This case concerns a DUF4327 domain-containing protein from Cyanobacterium and a nanobody, a single-domain antibody fragment, designed to bind it. Every structure and every binding effect described here was computed, and none was measured in a laboratory.

Target: MPNKQVIHPMVKLQQKVVSLVNSEIIKPNDSIGKIALLFGDQWSFFKSELVAYGFSMQDPVSDILVVETWDD

Starting design: EVQLVESGGGLVQAGGSLRLSCAASGSIASVNGVGWYRQAPGKQRVVVASIRSRDRINYSNSVKGRFTISRDNAKNTVYLQMNSLKPEDTAVYYCWLNKDSDGTYWGQGTQVTVSS

Predicted complex (target, then binder):
């Protein structure tokens, strides 16, 4: 079959953020910019995508958690 | 450089409604995001609602179905229509605005008090 479902990369980011909050490694009110080290080499990509979605690095991590859909 | 002024808060009985307004000192047409947080005394600030790029709207689960965020770019104003208010909605409500990847602007807040 030529068609493939591609998992949106922001869903992967969101799932990791959920896991980190549930494990209490980060807090919901931590700024998005503070979690950069937890994503290593992938951070520049995720930061660029977050900015394109309309996030600021000063926004709390909890703003990622309330997003219901990343696709348009 | 952008100033935000919230208004429309007050005292209301449970089950009632309020409409909050947030007037911006500059254009909101090209901003990356706008929204509302709230903070009850002694508690952490929490997300309420946002409008982000491509007019993507998100709500916290606690307000979904009861609150509606909107904006009027001609008036540089963001709104929060709050229906079916509960005592748990009592908080200072803050409007916020993102102009770029590093900057978020906040208003001074407007108090909402919901009595049972």
């Amino acid at each position: 079959m030529p068609n493939k479902q591609v998992i949106h990369p922001m869903v992967k980011l969101q799932q990791k953020v959920v896991s980190l909050v549930n494990s209490e490694i980060i807090k919901p009110n931590d700024s998005i910019g503070k979690i950069a080290l937890l994503f290593g080499d992938q951070w520049s990509f995720f930061k660029s995508e977050l900015v394109a979605y309309g996030f600021s690095m000063q926004d709390p991590v909890s703003d990622i958690l309330v997003v219901e859909t990343w696709d348009d | 450089e952008v100033q935000l002024v919230e208004s429309g808060g007050g005292l209301v009985q449970a089950g009632g409604s309020l409409r909050l307004s947030c007037a911006a000192s500059g254009s909101i047409a090209s901003v990356n995001g706008v929204g509302w947080y709230r903070q009850a005394p002694g508690k952490q600030r929490v997300v309420v609602a946002s409008i982000r790029s491509r007019d993507r709207i998100n709500y916290s689960n606690s307000v979904k179905g009861r609150f509606t965020i909107s904006r009027d770019n001609a008036k540089n104003t963001v709104y929060l229509q709050m229906n079916s208010l509960k005592p748990e909605d009592t908080a200072v409500y803050y409007c916020w605005l993102n102009k770029d990847s590093d900057g978020t602007y906040w208003g001074q807040g407007t108090q909402v008090t919901v009595s049972s």

Residues are numbered sequentially along each chain as shown. The nanobody's three variable loops are called CDR1, CDR2 and CDR3, and the scaffold around them is the framework.

In the model, the starting design sat over a helix end at Val51 to Tyr53 of the target, the loop from Gly54 to Pro60, and the following helix with Ser62, Asp63 and Val66. Much of this surface is acidic. Binder Arg52, in CDR2, formed salt bridges with target Asp59 and Asp63, while Arg56 in the same loop paired with Asp72 and framework Lys64 paired with Glu68. Framework Val47 packed against Val66. In CDR3, Asn98 and Ser101 hydrogen-bonded along the target's loop. This starting design was the first current lead.

### Arg56 to Ile

The Arg56 to Ile variant was predicted to bind the target far less avidly than the current lead, which stayed as it was. Arg56, in CDR2, had packed against target Tyr53 and formed a salt bridge with Asp72. With Ile there, the model no longer settled on a reliable placement of the binder. A likely reason is charge: Ile is nonpolar and cannot pair with Asp72.

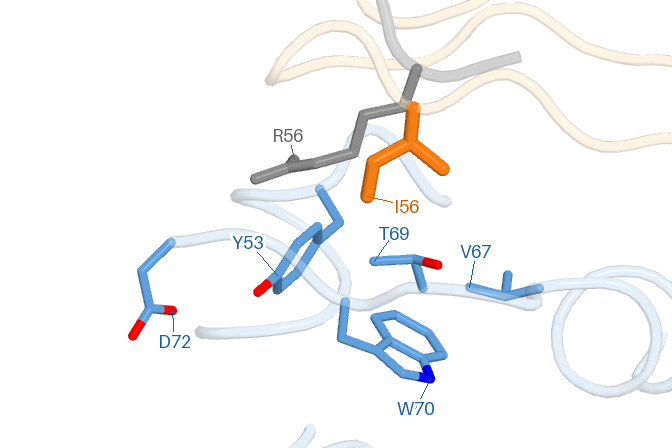
Arg56 to Ile in close-up, with the old side chain gray, the new one orange and the target's residues, including Tyr53 and Asp72, blue. Only one of the repeated predictions is pictured each time, with dashes for its possible hydrogen bonds; a bond that most other predictions lack is treated as absent in the text.

### Gly103 to Trp

With Gly103 changed to Trp, the modelled complex was about as stable as before, and the edit was not carried forward. Gly103, in CDR3, had made only slight contact with target Ser56. Trp103 packed against Gln58, and its backbone hydrogen-bonded to Ser56. Meanwhile, the neighboring binder residue Ser101 lost its own backbone hydrogen bond to Ser56. The gain and the loss may have offset each other.

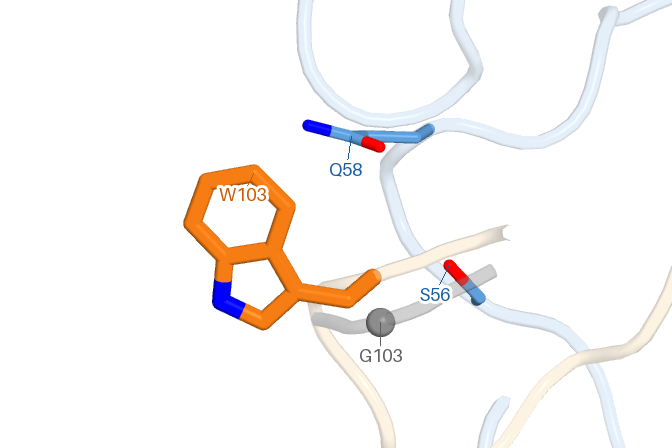
Gly103 to Trp, shown with target residues Ser56 and Gln58.

### Arg56 to Gly with Thr104 to Ala

Computed for Arg56 to Gly together with Thr104 to Ala: far weaker binding to the target. The current lead was kept. Arg56 had supplied the salt bridge to target Asp72 and packing on Tyr53, while Thr104, in CDR3, had hydrogen-bonded to Ser56. Neither replacement could be placed with confidence against the target. Gly has no side chain to carry a charge and Ala has no polar group, so both edits plausibly contributed, but this variant cannot separate them.

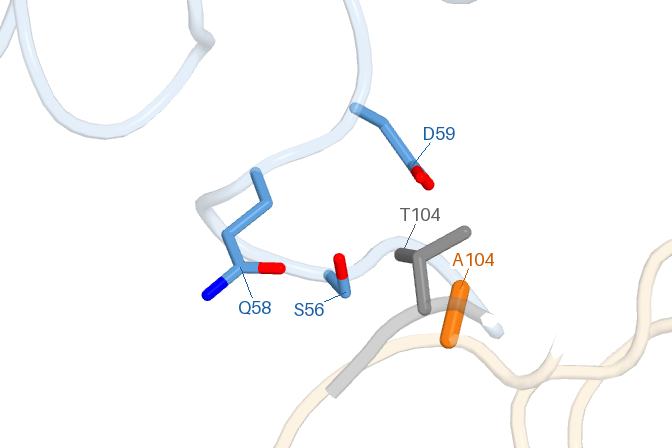
The Thr104 to Ala edit, shown with target residues Ser56, Gln58 and Asp59.

### Ser53 to Arg with Thr104 to Arg

The variant with Ser53 to Arg and Thr104 to Arg was predicted to bind the target more avidly than the current lead, and both edits were carried forward. In CDR2, Ser53 had used its side chain to hydrogen-bond to the backbone of target Ala52 and Tyr53. Arg53 gave that up, but kept the backbone-to-backbone bond with Tyr53 and packed on both Tyr53 and Gly54.

In CDR3, Arg104 replaced Thr104's hydrogen bond to Ser56 with salt bridges to Asp59 and Asp63. Elsewhere, binder Tyr37 gained a hydrogen bond to Ser62, and Arg54 stopped packing on Asp72. The added positive charge beside Asp59 and Asp63 is a reasonable explanation, though the pair was tested together and neither edit can claim the gain.

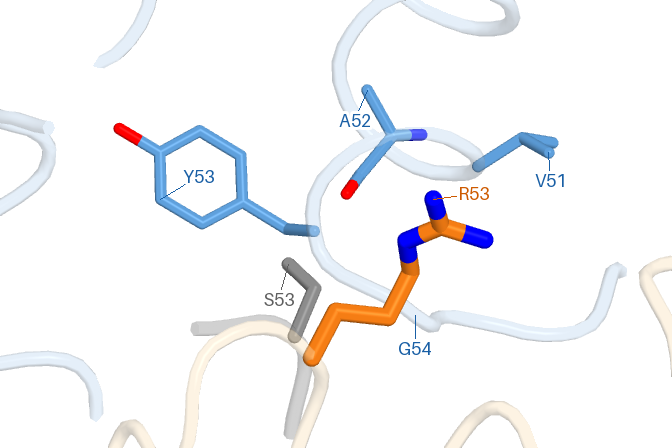
The Ser53 to Arg edit, shown with target residues Val51, Ala52, Tyr53 and Gly54.

### Gly33 to Glu with Asp102 to Ser

With Gly33 changed to Glu and Asp102 to Ser, the complex was predicted to be far less stable, so the current lead stood. Gly33, in CDR1, had lain close to target Gly54 with little real contact, and Asp102, in CDR3, had only grazed Ser56 and Gln58. After the edits, the model gave no trustworthy placement. Glu is much larger than Gly and may not have fitted in the same space, but the variant does not show which edit did the harm.

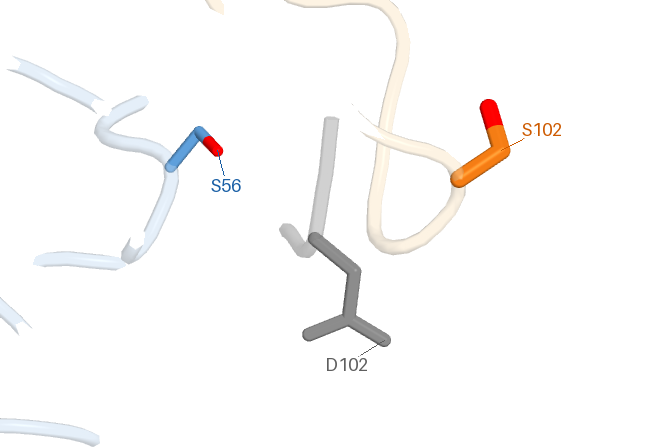
The Asp102 to Ser edit, laid onto the earlier design's pose and shown with target residue Ser56.

### Tyr59 to Glu with Asp102 to Glu

Computed for Tyr59 to Glu together with Asp102 to Glu: weaker binding to the target. Neither edit was kept. Tyr59, at the end of CDR2, had touched target Val66 only lightly, and Glu59 did the same. Glu102, in CDR3, gained a salt bridge with target Lys47 and packed on Met57, so the new contacts alone would not suggest a loss. One possibility is that a charged side chain suits the nonpolar Val66 poorly, but the effects of the two edits were not separated.

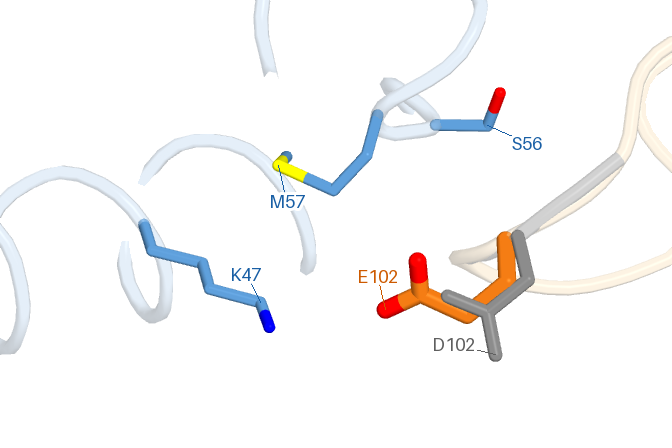
The Asp102 to Glu edit, shown with target residues Lys47, Ser56 and Met57.

### Asp55 to Gly

The Asp55 to Gly variant was predicted to bind the target less avidly than the current lead, which was retained. Asp55 lies in CDR2, between residues that do reach the target, yet it had no lasting contact of its own. Gly55 had none either. The contacts therefore do not explain the predicted loss, and any cause would have to lie outside direct contact at this position.

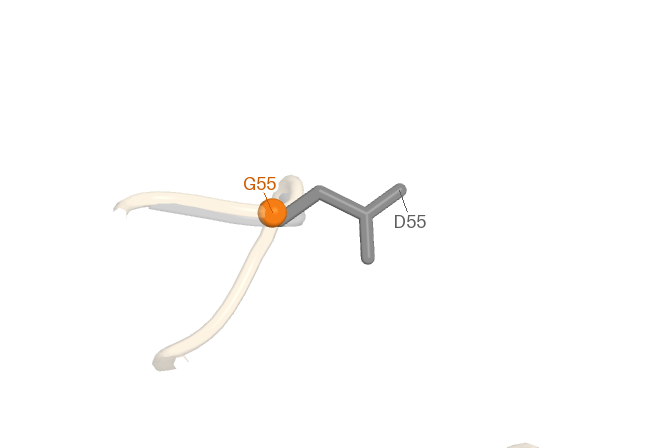
Asp55 to Gly, with no target residue close enough to be drawn.

### Asn32 to Pro

With Asn32 changed to Pro, the modelled complex became far more stable, and the edit was carried forward. Asn32, in CDR1, had packed against target Gly54, and Pro32 packed there too. Nearby, the side chain of binder Arg53 gained a hydrogen bond to the backbone of Val51 and packed on Ala52. Pro may suit this spot because it offers a compact nonpolar surface, without a polar side chain in need of a partner. That is an inference, since the direct contact itself hardly changed.

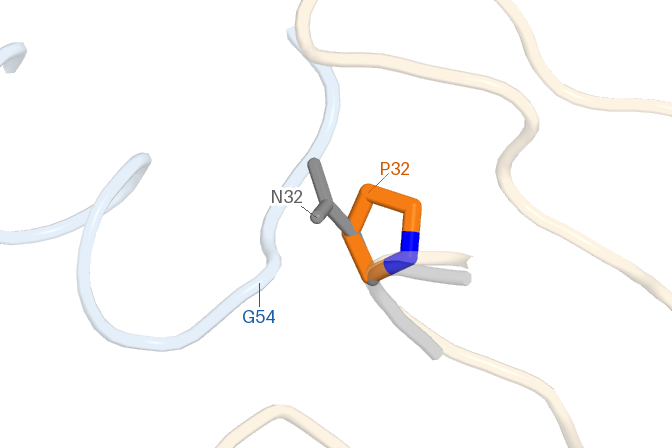
Asn32 to Pro, shown with target residue Gly54.

### Asn58 to Ser

Computed for Asn58 to Ser: weaker binding to the target. The edit was dropped. Asn58, in CDR2, had packed on target Val66 and Val67, and its side chain had hydrogen-bonded to the backbone of Glu68. Ser58 kept only the packing on Val66. Binder Arg56 picked up a hydrogen bond to the backbone of Asp71, which evidently did not make up the difference in the prediction. Ser is shorter than Asn, which probably explains the lost reach.

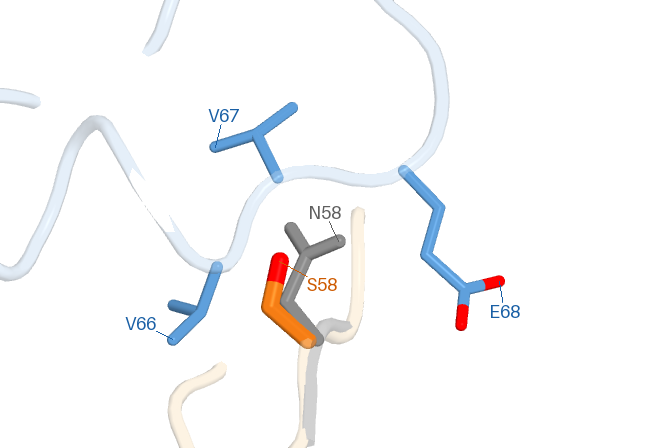
Asn58 to Ser, shown with target residues Val66, Val67 and Glu68.

### Gly103 to Ser

The Gly103 to Ser variant was predicted to bind the target more avidly than the current lead, and it became the new one. By this stage, Gly103 in CDR3 was hydrogen-bonding through its backbone to target Ser56, and Ser103 preserved that bond. The differences lay around it. Binder Arg104 now packed on Gln58 and Pro60, and Arg52 packed on Gly54. In exchange, Arg53 lost its packing on Ala52, and Asp102 lost a backbone hydrogen bond to Gln58. The new side chain made no notable contact itself, so the benefit may have come through its neighbors, with Arg104's broader packing a candidate.

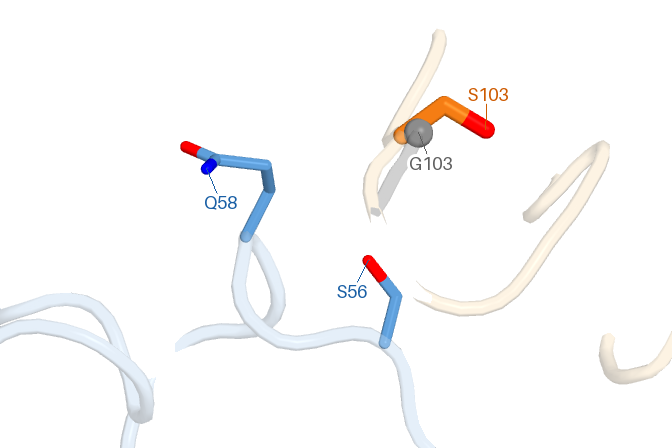
Gly103 to Ser, shown with target residues Ser56 and Gln58.

### Asp100 to Arg

With Asp100 changed to Arg, the complex was predicted to be far less stable, and the current lead was unchanged. Asp100, in CDR3, had made only a glancing contact with target Ser56. The Arg100 version could not be docked convincingly in the model. So little contact cannot account for so large a predicted loss. The negative charge of Asp100 may matter in some other way, perhaps within the binder itself.

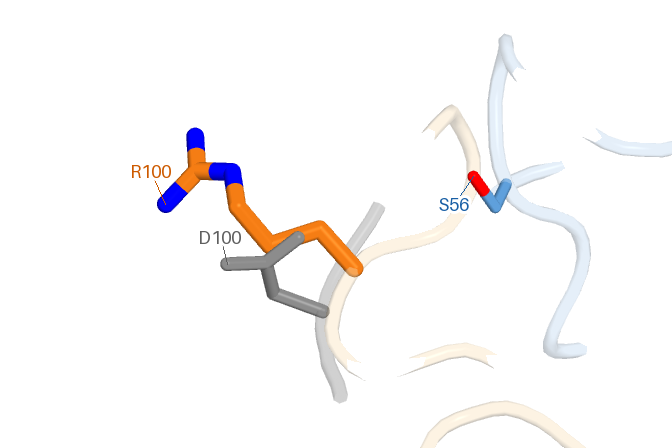
Asp100 to Arg, laid onto the earlier design's pose and shown with target residue Ser56.

### Tyr59 to Met

Computed for Tyr59 to Met: essentially unaltered binding to the target. The edit was not adopted. Tyr59 had brushed against target Val66 at the edge of the CDR2 contact, and Met59 held no lasting contact at all. With so little interaction to lose, a near-neutral prediction is unsurprising. Met also keeps the position largely nonpolar.

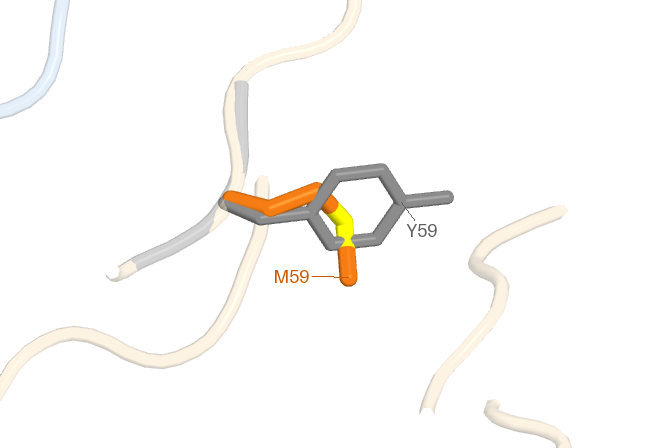
Tyr59 to Met, with no target residue close enough to be drawn.

### Ser103 to Tyr

The Ser103 to Tyr variant was predicted to bind the target about as avidly as the current lead, which kept its place. Tyr103 retained the backbone hydrogen bond to target Ser56 and added packing on Gln58. Around it, Asp102 gained a backbone bond to Ser56 and Arg104 gained one to Gln58. However, Ser101 lost its backbone bond to Ser56, and Arg104 no longer packed on Gln58 and Pro60. The larger aromatic side chain seems to have exchanged contacts rather than added to them.

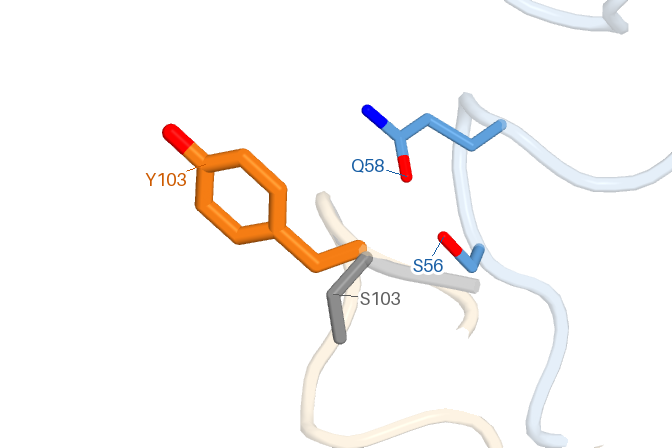
Ser103 to Tyr, shown with target residues Ser56 and Gln58.

### Asn98 to Tyr

With Asn98 changed to Tyr, the modelled complex was far less stable, and the edit was rejected. Asn98, at the start of CDR3, was well engaged: its side chain hydrogen-bonded to the backbone of target Gly54 and to Asp59, and it packed on Ser56. None of this survived in a dependable pose. Tyr is much bulkier and lacks the amide group of Asn, so it probably could not take over the same role.

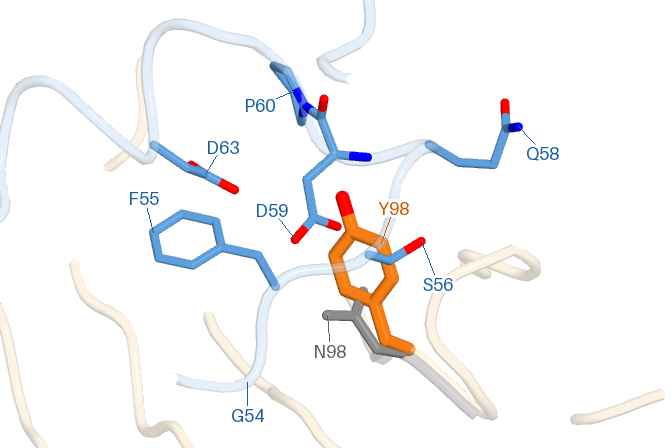
Asn98 to Tyr, laid onto the earlier design's pose and shown with target residues including Gly54, Ser56 and Asp59.

### Arg53 to Lys

Computed for Arg53 to Lys: binding to the target much as before. The current lead remained. Arg53, in CDR2, had shared a backbone-to-backbone hydrogen bond with target Tyr53 and packed on Tyr53 and Gly54. Lys53 kept all of this, and its side chain also hydrogen-bonded to the backbone of Val51. Both side chains are long and positively charged, which fits the similar predictions.

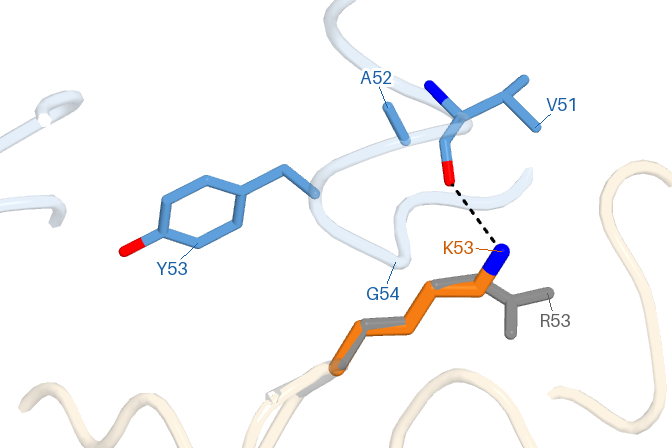
Arg53 to Lys, shown with target residues Val51, Ala52, Tyr53 and Gly54.

### Asp102 to Thr

The Asp102 to Thr variant was predicted to bind the target about as avidly as the current lead, so nothing was carried forward. Asp102, in CDR3, had lightly touched target Ser56, Met57 and Gln58, and Thr102 touched the same residues just as lightly. The negative charge of Asp102 apparently did little for binding here.

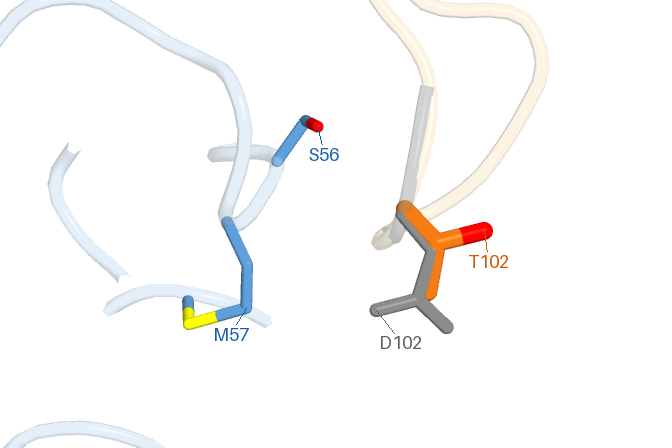
Asp102 to Thr, shown with target residues Ser56 and Met57.

### Asp100 to Leu

With Asp100 changed to Leu, the complex was predicted to be far less stable, and the current lead stood. The starting point was again a CDR3 residue with only faint contact to target Ser56, and again the model found no pose worth trusting. Leu is uncharged and Arg is positive, so what the failed replacements share is the loss of Asp's negative charge. The contacts do not show what that charge does.

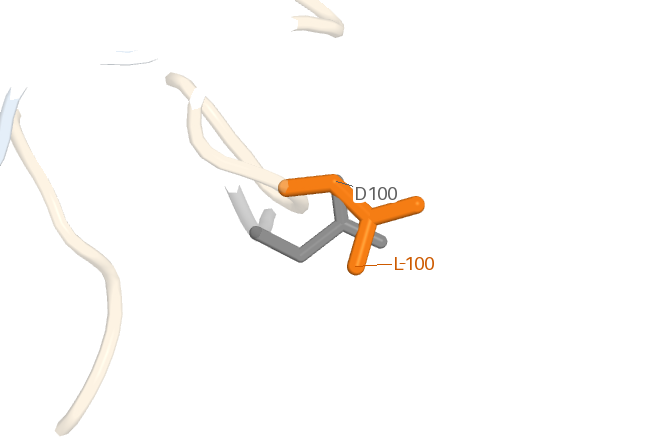
Asp100 to Leu, laid onto the earlier design's pose, with no target residue close enough to be drawn.

### Asn98 to Asp

Computed for Asn98 to Asp: far weaker binding to the target. The edit was not kept. Asp is nearly the same size as Asn, but it put a negative charge close to target Asp59, where Asn98 had formed a hydrogen bond. Binder Arg52 also lost its packing on Tyr53 and Gly54, and Asn58 lost a hydrogen bond to Tyr53. Repulsion between like charges is the likeliest reason.

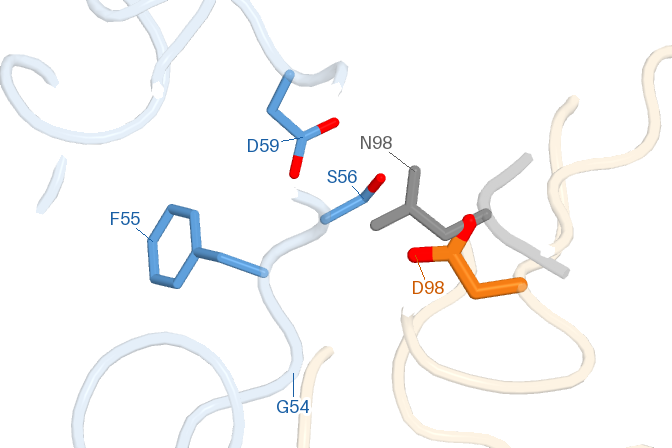
Asn98 to Asp, shown with target residues Gly54, Phe55, Ser56 and Asp59.

### The final design

The best design overall was the lead established by Gly103 to Ser. It carries Asn32 to Pro, Ser53 to Arg, Gly103 to Ser and Thr104 to Arg, and it was predicted to bind far better than the starting design.

Final design: EVQLVESGGGLVQAGGSLRLSCAASGSIASVPGVGWYRQAPGKQRVVVASIRRRDRINYSNSVKGRFTISRDNAKNTVYLQMNSLKPEDTAVYYCWLNKDSDSRYWGQGTQVTVSS

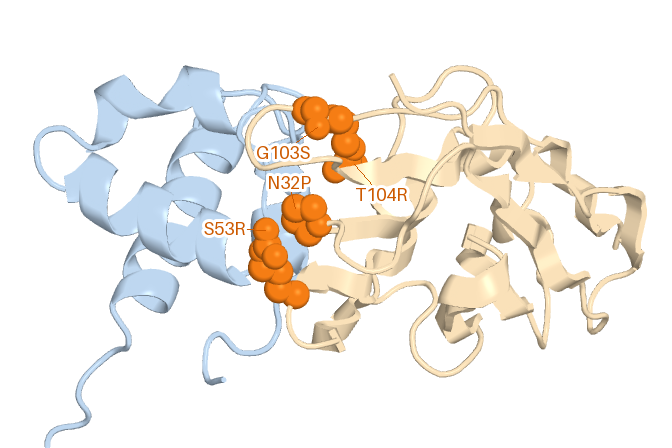
The whole final complex, with the target pale blue, the binder pale orange and the side chains that differ from the start shown as orange spheres.

### What this target wants from a binder

The predictions favor positive charge facing the target's acidic residues. Arg52 and Arg104 both pair with Asp59 and Asp63 in the final model, Arg54 pairs with Asp72, and Lys64 with Glu68. Position 56 also favors Arg: Ile was predicted to be far worse, as was Gly, though Gly was tested alongside another edit. At 53, a long positive side chain is favored, with Arg and Lys about equal. The gain from introducing Arg at 53 and 104 belongs to the pair.

Around target Gly54 to Asp59, fit and polarity matter together. The predictions favor keeping Asn98, since neither a bulky Tyr nor a negatively charged Asp could replace it. Pro is strongly favored over Asn at 32, against Gly54. Asn is favored over Ser at 58, where it reaches Val67 and Glu68. At 103, Ser improved on Gly, while the larger Tyr brought no further gain.

Some positions matter more than their contacts suggest. Asp100 is best left alone, and Asp55 is preferred to Gly, for reasons the contacts do not reveal. Others are more forgiving: Met at 59 and Thr at 102 changed little. Glu at 59 or at 33 calls for caution, although each was tried only in combination with an edit at 102. Above all, the predictions advise against placing new negative charge beside Asp59.